Client: This CopC domain-containing protein from Rhizobium mixes acidic side chains, small hydrophobic patches and exposed loop backbone in one site. How can an antibody Fv satisfy all three?

The target: MKSAAPADKSTVTGSPSELDLTFTESLNLKFSGVKLTGPDKTAVKLGDPGLTRNDKVLIVPVSSPLGSGTYTVEWHVLSTDGHKTNGSYTFTVKP

The starting Fv: VH: EVQLVESGGGLVQPGGSLRLSCAASGLTLSNNPMSWVRQAPGKGLEWVSVFATGRPPRNADSVKGRFTISRDNSKNTLYLQMNSLRAEDTAVYYCARGLAFRENDVWGQGTTVTVSS VL: DIQMTQSPSSLSASVGDRVTITCRASQSIGNSLNWYQQKPGKAPKLLIYAASKLASGVPSRFSGSGSGTDFTLTISSLQPEDFAIYYCQEYYPSEQKITFGPGTKVDIK

Folding the sequences together gives this model.
Amino acid sequence: MKSAAPADKSTVTGSPSELDLTFTESLNLKFSGVKLTGPDKTAVKLGDPGLTRNDKVLIVPVSSPLGSGTYTVEWHVLSTDGHKTNGSYTFTVKP
Amino acid sequence: EVQLVESGGGLVQPGGSLRLSCAASGLTLSNNPMSWVRQAPGKGLEWVSVFATGRPPRNADSVKGRFTISRDNSKNTLYLQMNSLRAEDTAVYYCARGLAFRENDVWGQGTTVTVSS
Amino acid sequence: DIQMTQSPSSLSASVGDRVTITCRASQSIGNSLNWYQQKPGKAPKLLIYAASKLASGVPSRFSGSGSGTDFTLTISSLQPEDFAIYYCQEYYPSEQKITFGPGTKVDIK
Repeated sequence: MKSAAPADKSTVTGSPSELDLTFTESLNLKFSGVKLTGPDKTAVKLGDPGLTRNDKVLIVPVSSPLGSGTYTVEWHVLSTDGHKTNGSYTFTVKP
Repeated sequence: EVQLVESGGGLVQPGGSLRLSCAASGLTLSNNPMSWVRQAPGKGLEWVSVFATGRPPRNADSVKGRFTISRDNSKNTLYLQMNSLRAEDTAVYYCARGLAFRENDVWGQGTTVTVSS
Repeated sequence: DIQMTQSPSSLSASVGDRVTITCRASQSIGNSLNWYQQKPGKAPKLLIYAASKLASGVPSRFSGSGSGTDFTLTISSLQPEDFAIYYCQEYYPSEQKITFGPGTKVDIK
């Protein structure tokens, strides 16, 4: 993963409307995804993922506004060249 | 009911300034990406500027350095400060939520800016 | 940056006709494409998001298809209220850049 918005270890004021993950390789959307865990360690429901920019940017809508706290993003992707990678990062929401 | 109401349009001379306002009700601006979109008479839609939580504001190249988008969370109001206005800035200016990857949108009715001698 | 084109630029059709409008992006945009309808003197209205998903309150005669660079908006049976200008729109979330196509005008024949 090249970058994310919200960025790893960042703090944002108010709820982001989506998670955007940028990769160096084009992705296969069917086998790529994101899981979001809230500060209470419960799963947060997300919208259906999408792609843009030569399929290198994974877009994940946030279905409902996020409350305050630190969130963990776990991602897994399959690139179109056949490589599987995964990782995790965090961001914090302030009111 | 979700509403966006633009104001601040009018007639201005080239080189002048205006500040547009977009008052929101039924939605919280800090939770939503918000855009200004303009449409010159008889022309298509042109994105102008966007403000979203956790990201720097972005402006179209045609207005970069002249227009500044901002948000007052306490007033739930989005602004567009337009400086060094030119004739080609003449348009209806819309405030919008929904230019993103989402199932619904909200647009204001627009405010008209006319830049003329 | 992405360039967006639409075809045709205008068309004339009768009530009941099947209408197809295309949008092409200069590079793959996956499914990050929206379709809007605009009537004279009105703000645009979202019809389709994420290339193929019907927006809230939009009649089922509207559908979207395509991915990558080529996208289609279809109106299965044109109604009197569907005479408008239709715009496609690309969204680039990492840069927060937004590009509209030039529009397609649908007129009464």

Consultant: By matching charge, shape and hydrogen bonding locally. Every structure and effect I describe is a prediction, with no binding measurements behind it. H: and L: mark heavy- and light-chain residues, numbered sequentially along each chain; unprefixed residues are the target's. Each trial is compared with the reference, the best design so far.

Client: What about H: phenylalanine 101 to leucine, H: arginine 102 to threonine and L: serine 94 to valine?

Consultant: The modelled interaction gets stronger, making this the reference. H:Leu101 keeps Gly50 and Ile59, while H:Thr102 gives up a hydrogen bond to Ser17 and takes over the Pro61 contact. L:Val94 trades a hydrogen bond to Thr22 for contact with Val57. Compact groups may suit these nonpolar patches, though no swap is isolated.

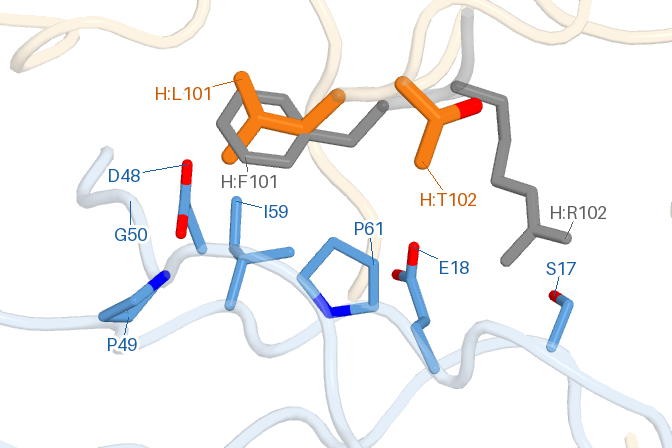
H:Leu101 and H:Thr102 near Ile59 and Pro61, with old side chains gray, new ones orange and target residues blue. These views use one predicted model apiece and draw its polar contacts as dashes; the description keeps to bonds found in a majority of the models.

Client: H: glycine 54 to asparagine, with L: asparagine 31 to glutamate?

Consultant: The predicted effect is strongly negative, and no reliable binding arrangement emerges. L:Asn31 hydrogen-bonds to the Leu51 backbone; glutamate's side chain lacks a donor, which may matter, as may crowding at H:54 near Thr13.

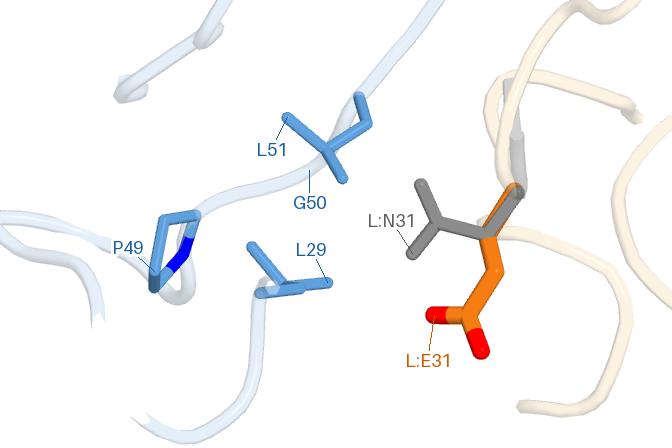
L:Glu31 near Leu51, overlaid on the earlier pose.

Client: L: isoleucine 29 to glutamine and L: tyrosine 91 to lysine?

Consultant: The modelled interaction weakens. Both newcomers hydrogen-bond to Thr52, and lysine replaces tyrosine's Glu18 contacts with a salt bridge. But backbone bonds to Leu51 and Arg53 disappear, along with the L:Glu90 salt bridge, perhaps outweighing those gains.

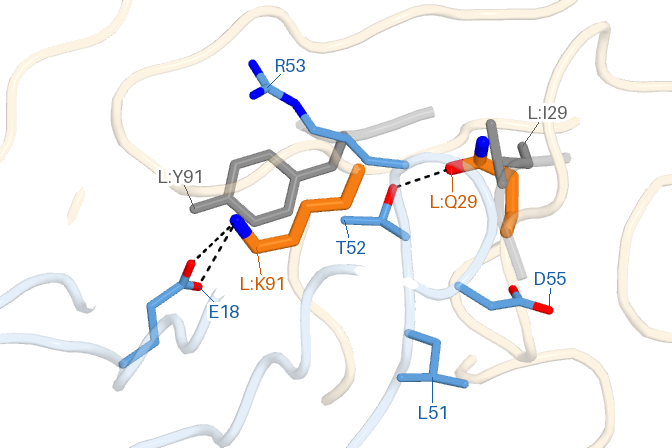
L:Gln29 and L:Lys91 with Glu18 and Thr52.

Client: H: leucine 101 to valine, H: threonine 102 to isoleucine and L: glycine 30 to methionine?

Consultant: Here the modelled interaction gets much weaker. Both heavy-chain positions lose their hold on the Gly50, Ile59 and Pro61 patch; valine may be too short. Methionine reaches Leu51 and Asp55, but neighbouring L:Asn31 loses its backbone pairing.

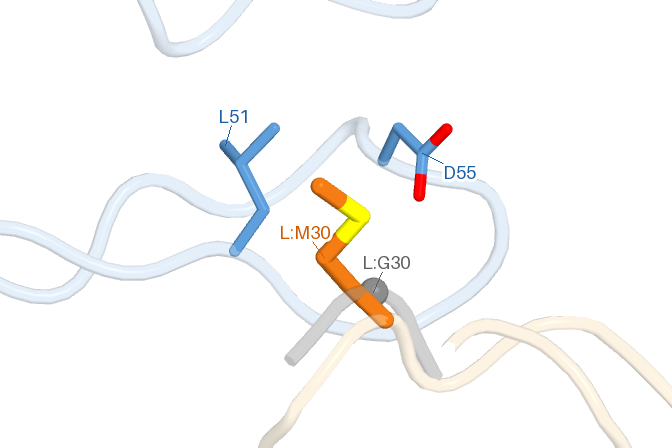
L:Met30 beside Leu51 and Asp55.

Client: H: threonine 53 to asparagine, H: threonine 102 to tyrosine and L: asparagine 31 to phenylalanine?

Consultant: The predicted effect is negative. H:Asn53 adds a hydrogen bond to Ser15, but H:Tyr102 leaves Pro61, and L:Phe31 exchanges the Leu51 hydrogen bonds for contact with Leu29, probably a poor trade.

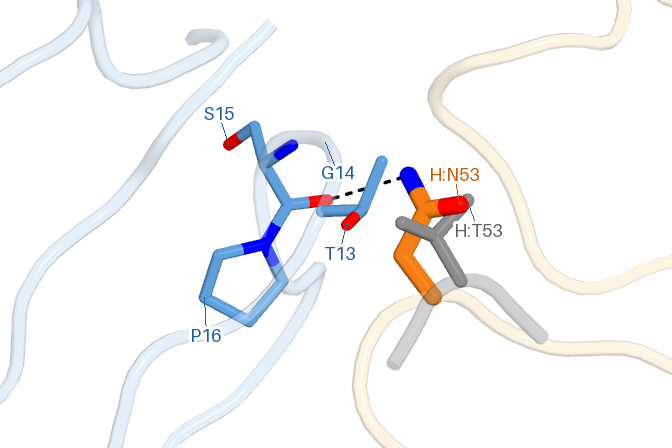
H:Asn53 beside Gly14 and Ser15.

Client: In the light chain, L: glycine 30 to leucine, L: lysine 53 to tyrosine and L: proline 93 to lysine?

Consultant: A large negative effect is predicted, with the complex too uncertain to read. Tyrosine cannot reproduce lysine's salt bridge to Asp48, and L:93 loses the rigid ring that lies against Asp20 and Ile59. Either could contribute, as could bulk at L:30.

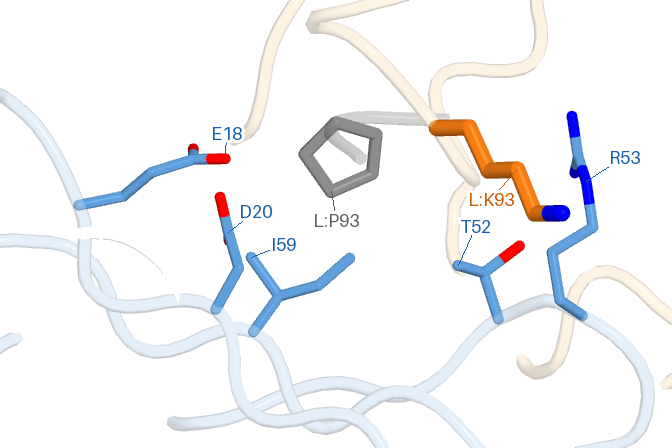
L:Lys93 near Asp20 and Ile59, overlaid on the earlier pose.

Client: L: serine 28 to asparagine and L: glutamate 90 to glutamine?

Consultant: The modelled interaction is far weaker, without a dependable pose. In the reference, L:Ser28 hydrogen-bonds along Arg53, Asn54 and Asp55, and L:Glu90 pairs with Arg53. Enlarging one and neutralizing the other may unsettle the grip on that loop.

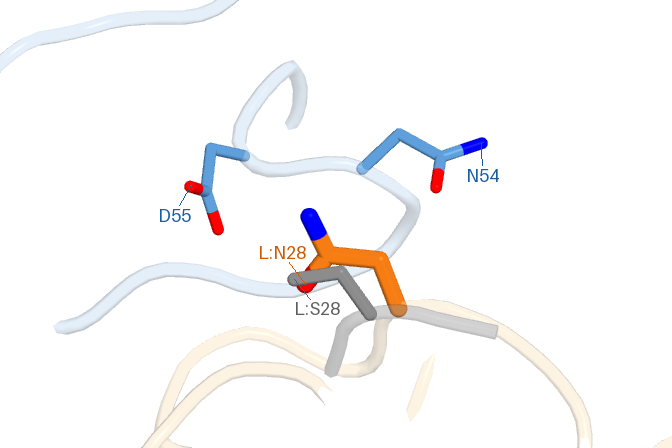
L:Asn28 near Asn54 and Asp55, overlaid on the earlier pose.

Client: H: serine 30 to arginine, plus L: tyrosine 92 to glutamate?

Consultant: The predicted effect is positive, and both swaps enter the reference. Arginine's long chain reaches Thr13 and Gly14, where serine only grazed Ser15. L:Glu92 retains the Thr52 and Arg53 contacts. Its charge plausibly suits Arg53, although it forms no salt bridge and L:Glu90 loses its own.

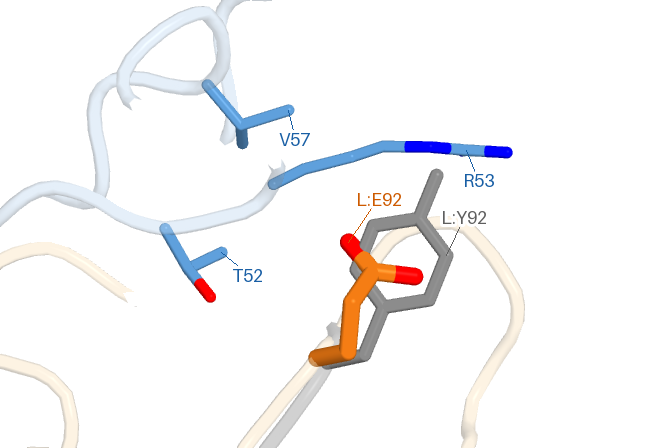
L:Glu92 beside Thr52 and Arg53.

Client: L: serine 28 to arginine, L: isoleucine 29 to phenylalanine and L: proline 93 to glutamate?

Consultant: The modelled interaction weakens sharply. L:Arg28 gains a salt bridge to Asp55 and L:Phe29 gains backbone bonds. However, L:Glu93 leaves Ile59 and puts negative charge beside Asp20, a likely source of repulsion.

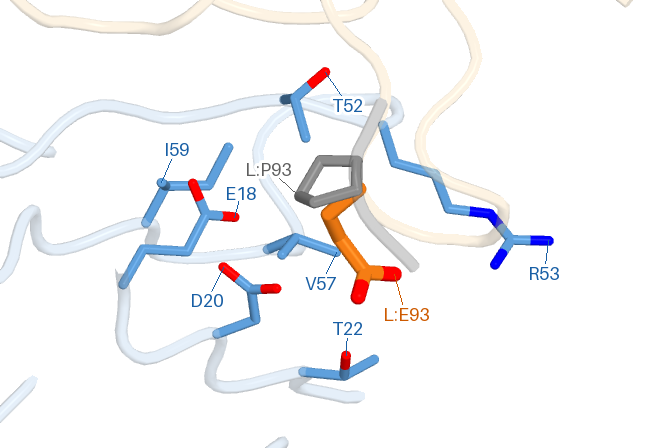
L:Glu93 near Asp20, Val57 and Ile59.

Client: L: serine 28 to histidine, L: isoleucine 29 to asparagine and L: tyrosine 91 to asparagine?

Consultant: The predicted effect is heavily negative. L:His28 keeps backbone pairing with Asn54 but drops the Asp55 bond. Both asparagines bond to Thr52 through their backbones, yet L:Asn91 seems too short to replace tyrosine against Glu18 and Ile59.

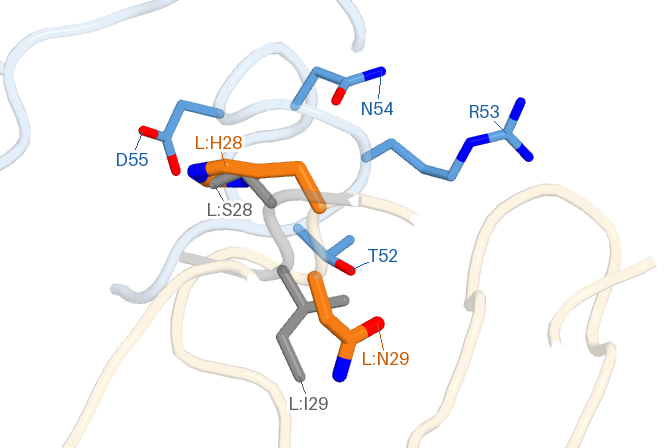
L:His28 and L:Asn29 along Thr52 to Asp55.

Client: H: arginine 30 to asparagine and H: arginine 55 to valine?

Consultant: The modelled interaction becomes much weaker. Neither replacement holds a lasting contact, so Thr13, Gly14 and the Asp20 salt bridge are relinquished at these positions. Reach and positive charge probably matter here.

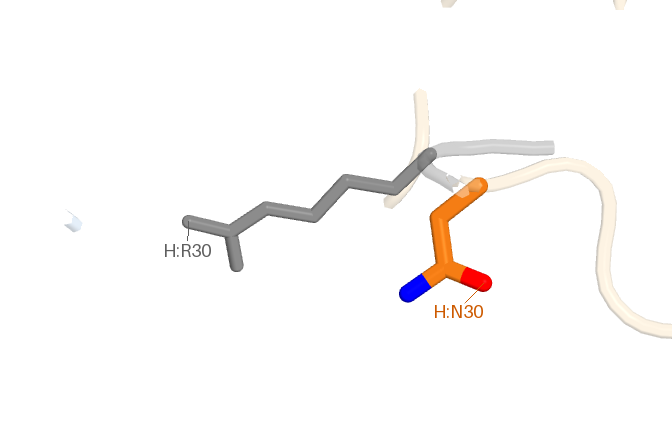
H:Asn30, with the old binder overlaid on the new pose and no target residue close enough to draw.

Client: H: proline 33 to alanine, with L: tyrosine 91 to aspartate?

Consultant: That weakens the modelled interaction. Alanine only brushes Ser17, where proline rested. Aspartate loses tyrosine's contacts with Glu18 and Ile59, and its charge presumably suits neither.

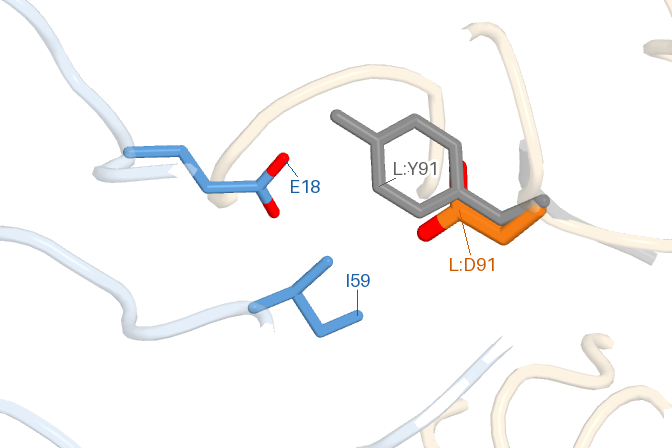
L:Asp91 with Glu18 and Ile59.

Client: L: serine 28 to arginine and L: glycine 30 to leucine?

Consultant: The predicted effect is markedly negative. Leucine settles against Gly50, Leu51 and Thr52, but both positions lose their hydrogen bonds to the Asn54–Asp55 turn. The added bulk may displace the binder's loop.

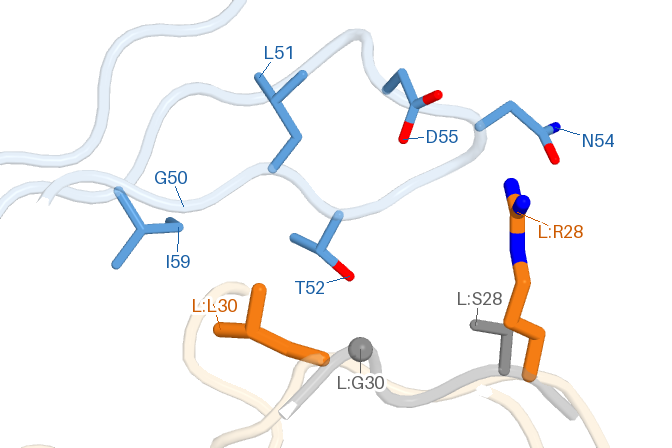
L:Arg28 and L:Leu30 near Leu51 and Asp55, with the old binder overlaid on the new pose.

Client: H: alanine 100 to aspartate and L: lysine 97 to threonine?

Consultant: The modelled interaction strengthens, so this becomes the reference. The contacts don't explain it: H:Asp100 brings like charge near Glu18, which alanine hardly met, L:97 has no stable target contact before or after, and hydrogen bonds to Leu51 and Thr52 are lost elsewhere.

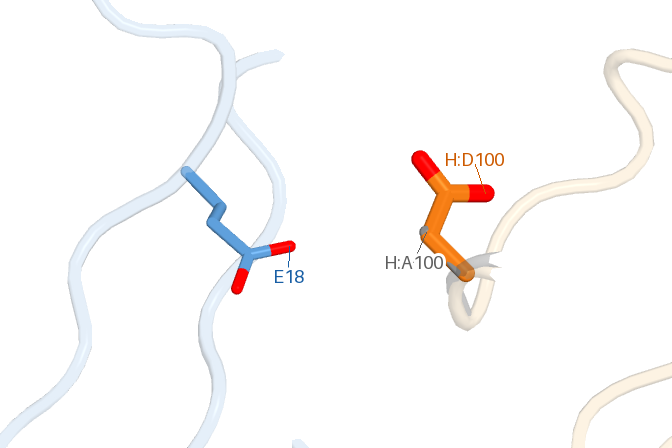
H:Asp100 near Glu18.

Client: L: serine 28 to aspartate and L: valine 94 to alanine?

Consultant: The predicted effect is strongly negative. L:Asp28 loses the bonds to Asn54 and Asp55, possibly repelled by the latter, while alanine largely withdraws from Val57.

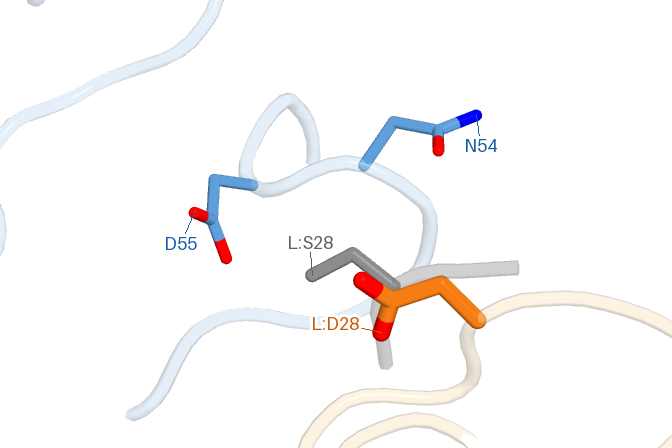
L:Asp28 near Asn54 and Asp55.

Client: H: threonine 102 to aspartate and L: serine 28 to alanine?

Consultant: The modelled interaction is much weaker. H:Asp102 leaves nonpolar Pro61. L:Ala28 preserves backbone pairing with Asn54 but has no hydroxyl for Asp55, suggesting that smallness alone may not suffice.

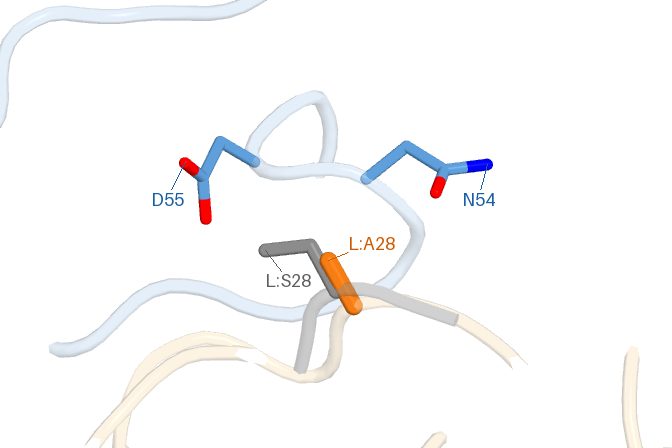
L:Ala28 beside Asn54 and Asp55.

Client: L: glycine 30 to serine and L: asparagine 31 to histidine?

Consultant: The predicted effect is negative. Serine touches Leu51 but forfeits glycine's backbone bond to Asp55, and histidine loses asparagine's bonds to Leu51. This stretch appears to need precise backbone placement.

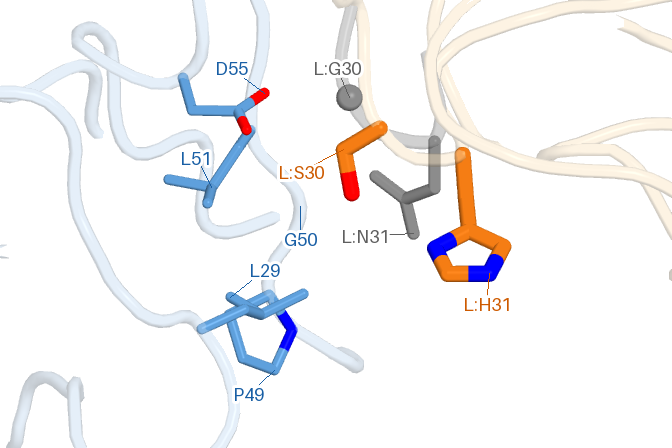
L:Ser30 and L:His31 near Leu51 and Asp55.

Client: H: arginine 30 to glutamine, H: leucine 101 to lysine and L: glutamate 92 to asparagine?

Consultant: The modelled interaction gets far weaker. Glutamine keeps Gly14 but loses arginine's hold on Pro95. Lysine retains leucine's contacts, perhaps at the cost of charge against Ile59. L:Asn92 loses Thr52, and the L:Asn31 bonds to Leu51 vanish too.

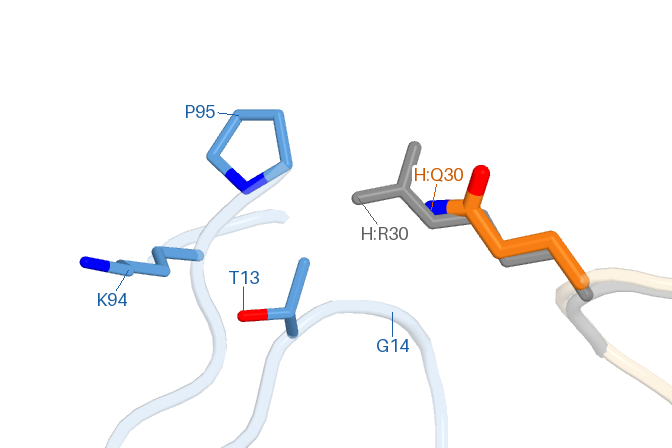
H:Gln30 with Gly14 and Pro95.

Client: Which design comes out best?

Consultant: The one carrying H:Arg30, H:Asp100, H:Leu101, H:Thr102, L:Glu92, L:Val94 and L:Thr97. Its modelled interaction is far stronger than the starting one, with a confidently predicted interface.

Its sequence: VH: EVQLVESGGGLVQPGGSLRLSCAASGLTLRNNPMSWVRQAPGKGLEWVSVFATGRPPRNADSVKGRFTISRDNSKNTLYLQMNSLRAEDTAVYYCARGLDLTENDVWGQGTTVTVSS VL: DIQMTQSPSSLSASVGDRVTITCRASQSIGNSLNWYQQKPGKAPKLLIYAASKLASGVPSRFSGSGSGTDFTLTISSLQPEDFAIYYCQEYEPVEQTITFGPGTKVDIK

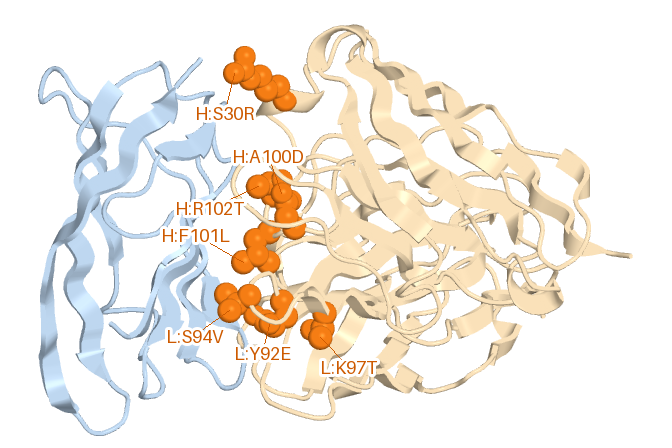
The final complex, with the target pale blue, the binder pale orange and changed side chains as orange spheres.

Client: So what does this target want?

Consultant: The predictions favor a close hydrogen-bonded fit along Leu51 to Asp55, from L:Ser28, L:Gly30 and L:Asn31. They favor moderate, uncharged side chains on the nonpolar patches: H:Leu101 and L:Pro93 at Ile59, H:Thr102 at Pro61 and L:Val94 at Val57. L:Tyr91 spans Glu18 and Ile59, and H:Arg30 reaches Gly14 and Pro95. Positive H:Arg55 meets Glu18 and Asp20, L:Lys53 meets Asp48, and light-chain glutamates sit by Arg53.

They disfavor bulk at L:28 and L:30, replacing L:Asn31 or L:Tyr91, and acids facing Asp20 or Asp55, although H:Asp100 is tolerated near Glu18. Because the swaps come in groups, these preferences remain inferences.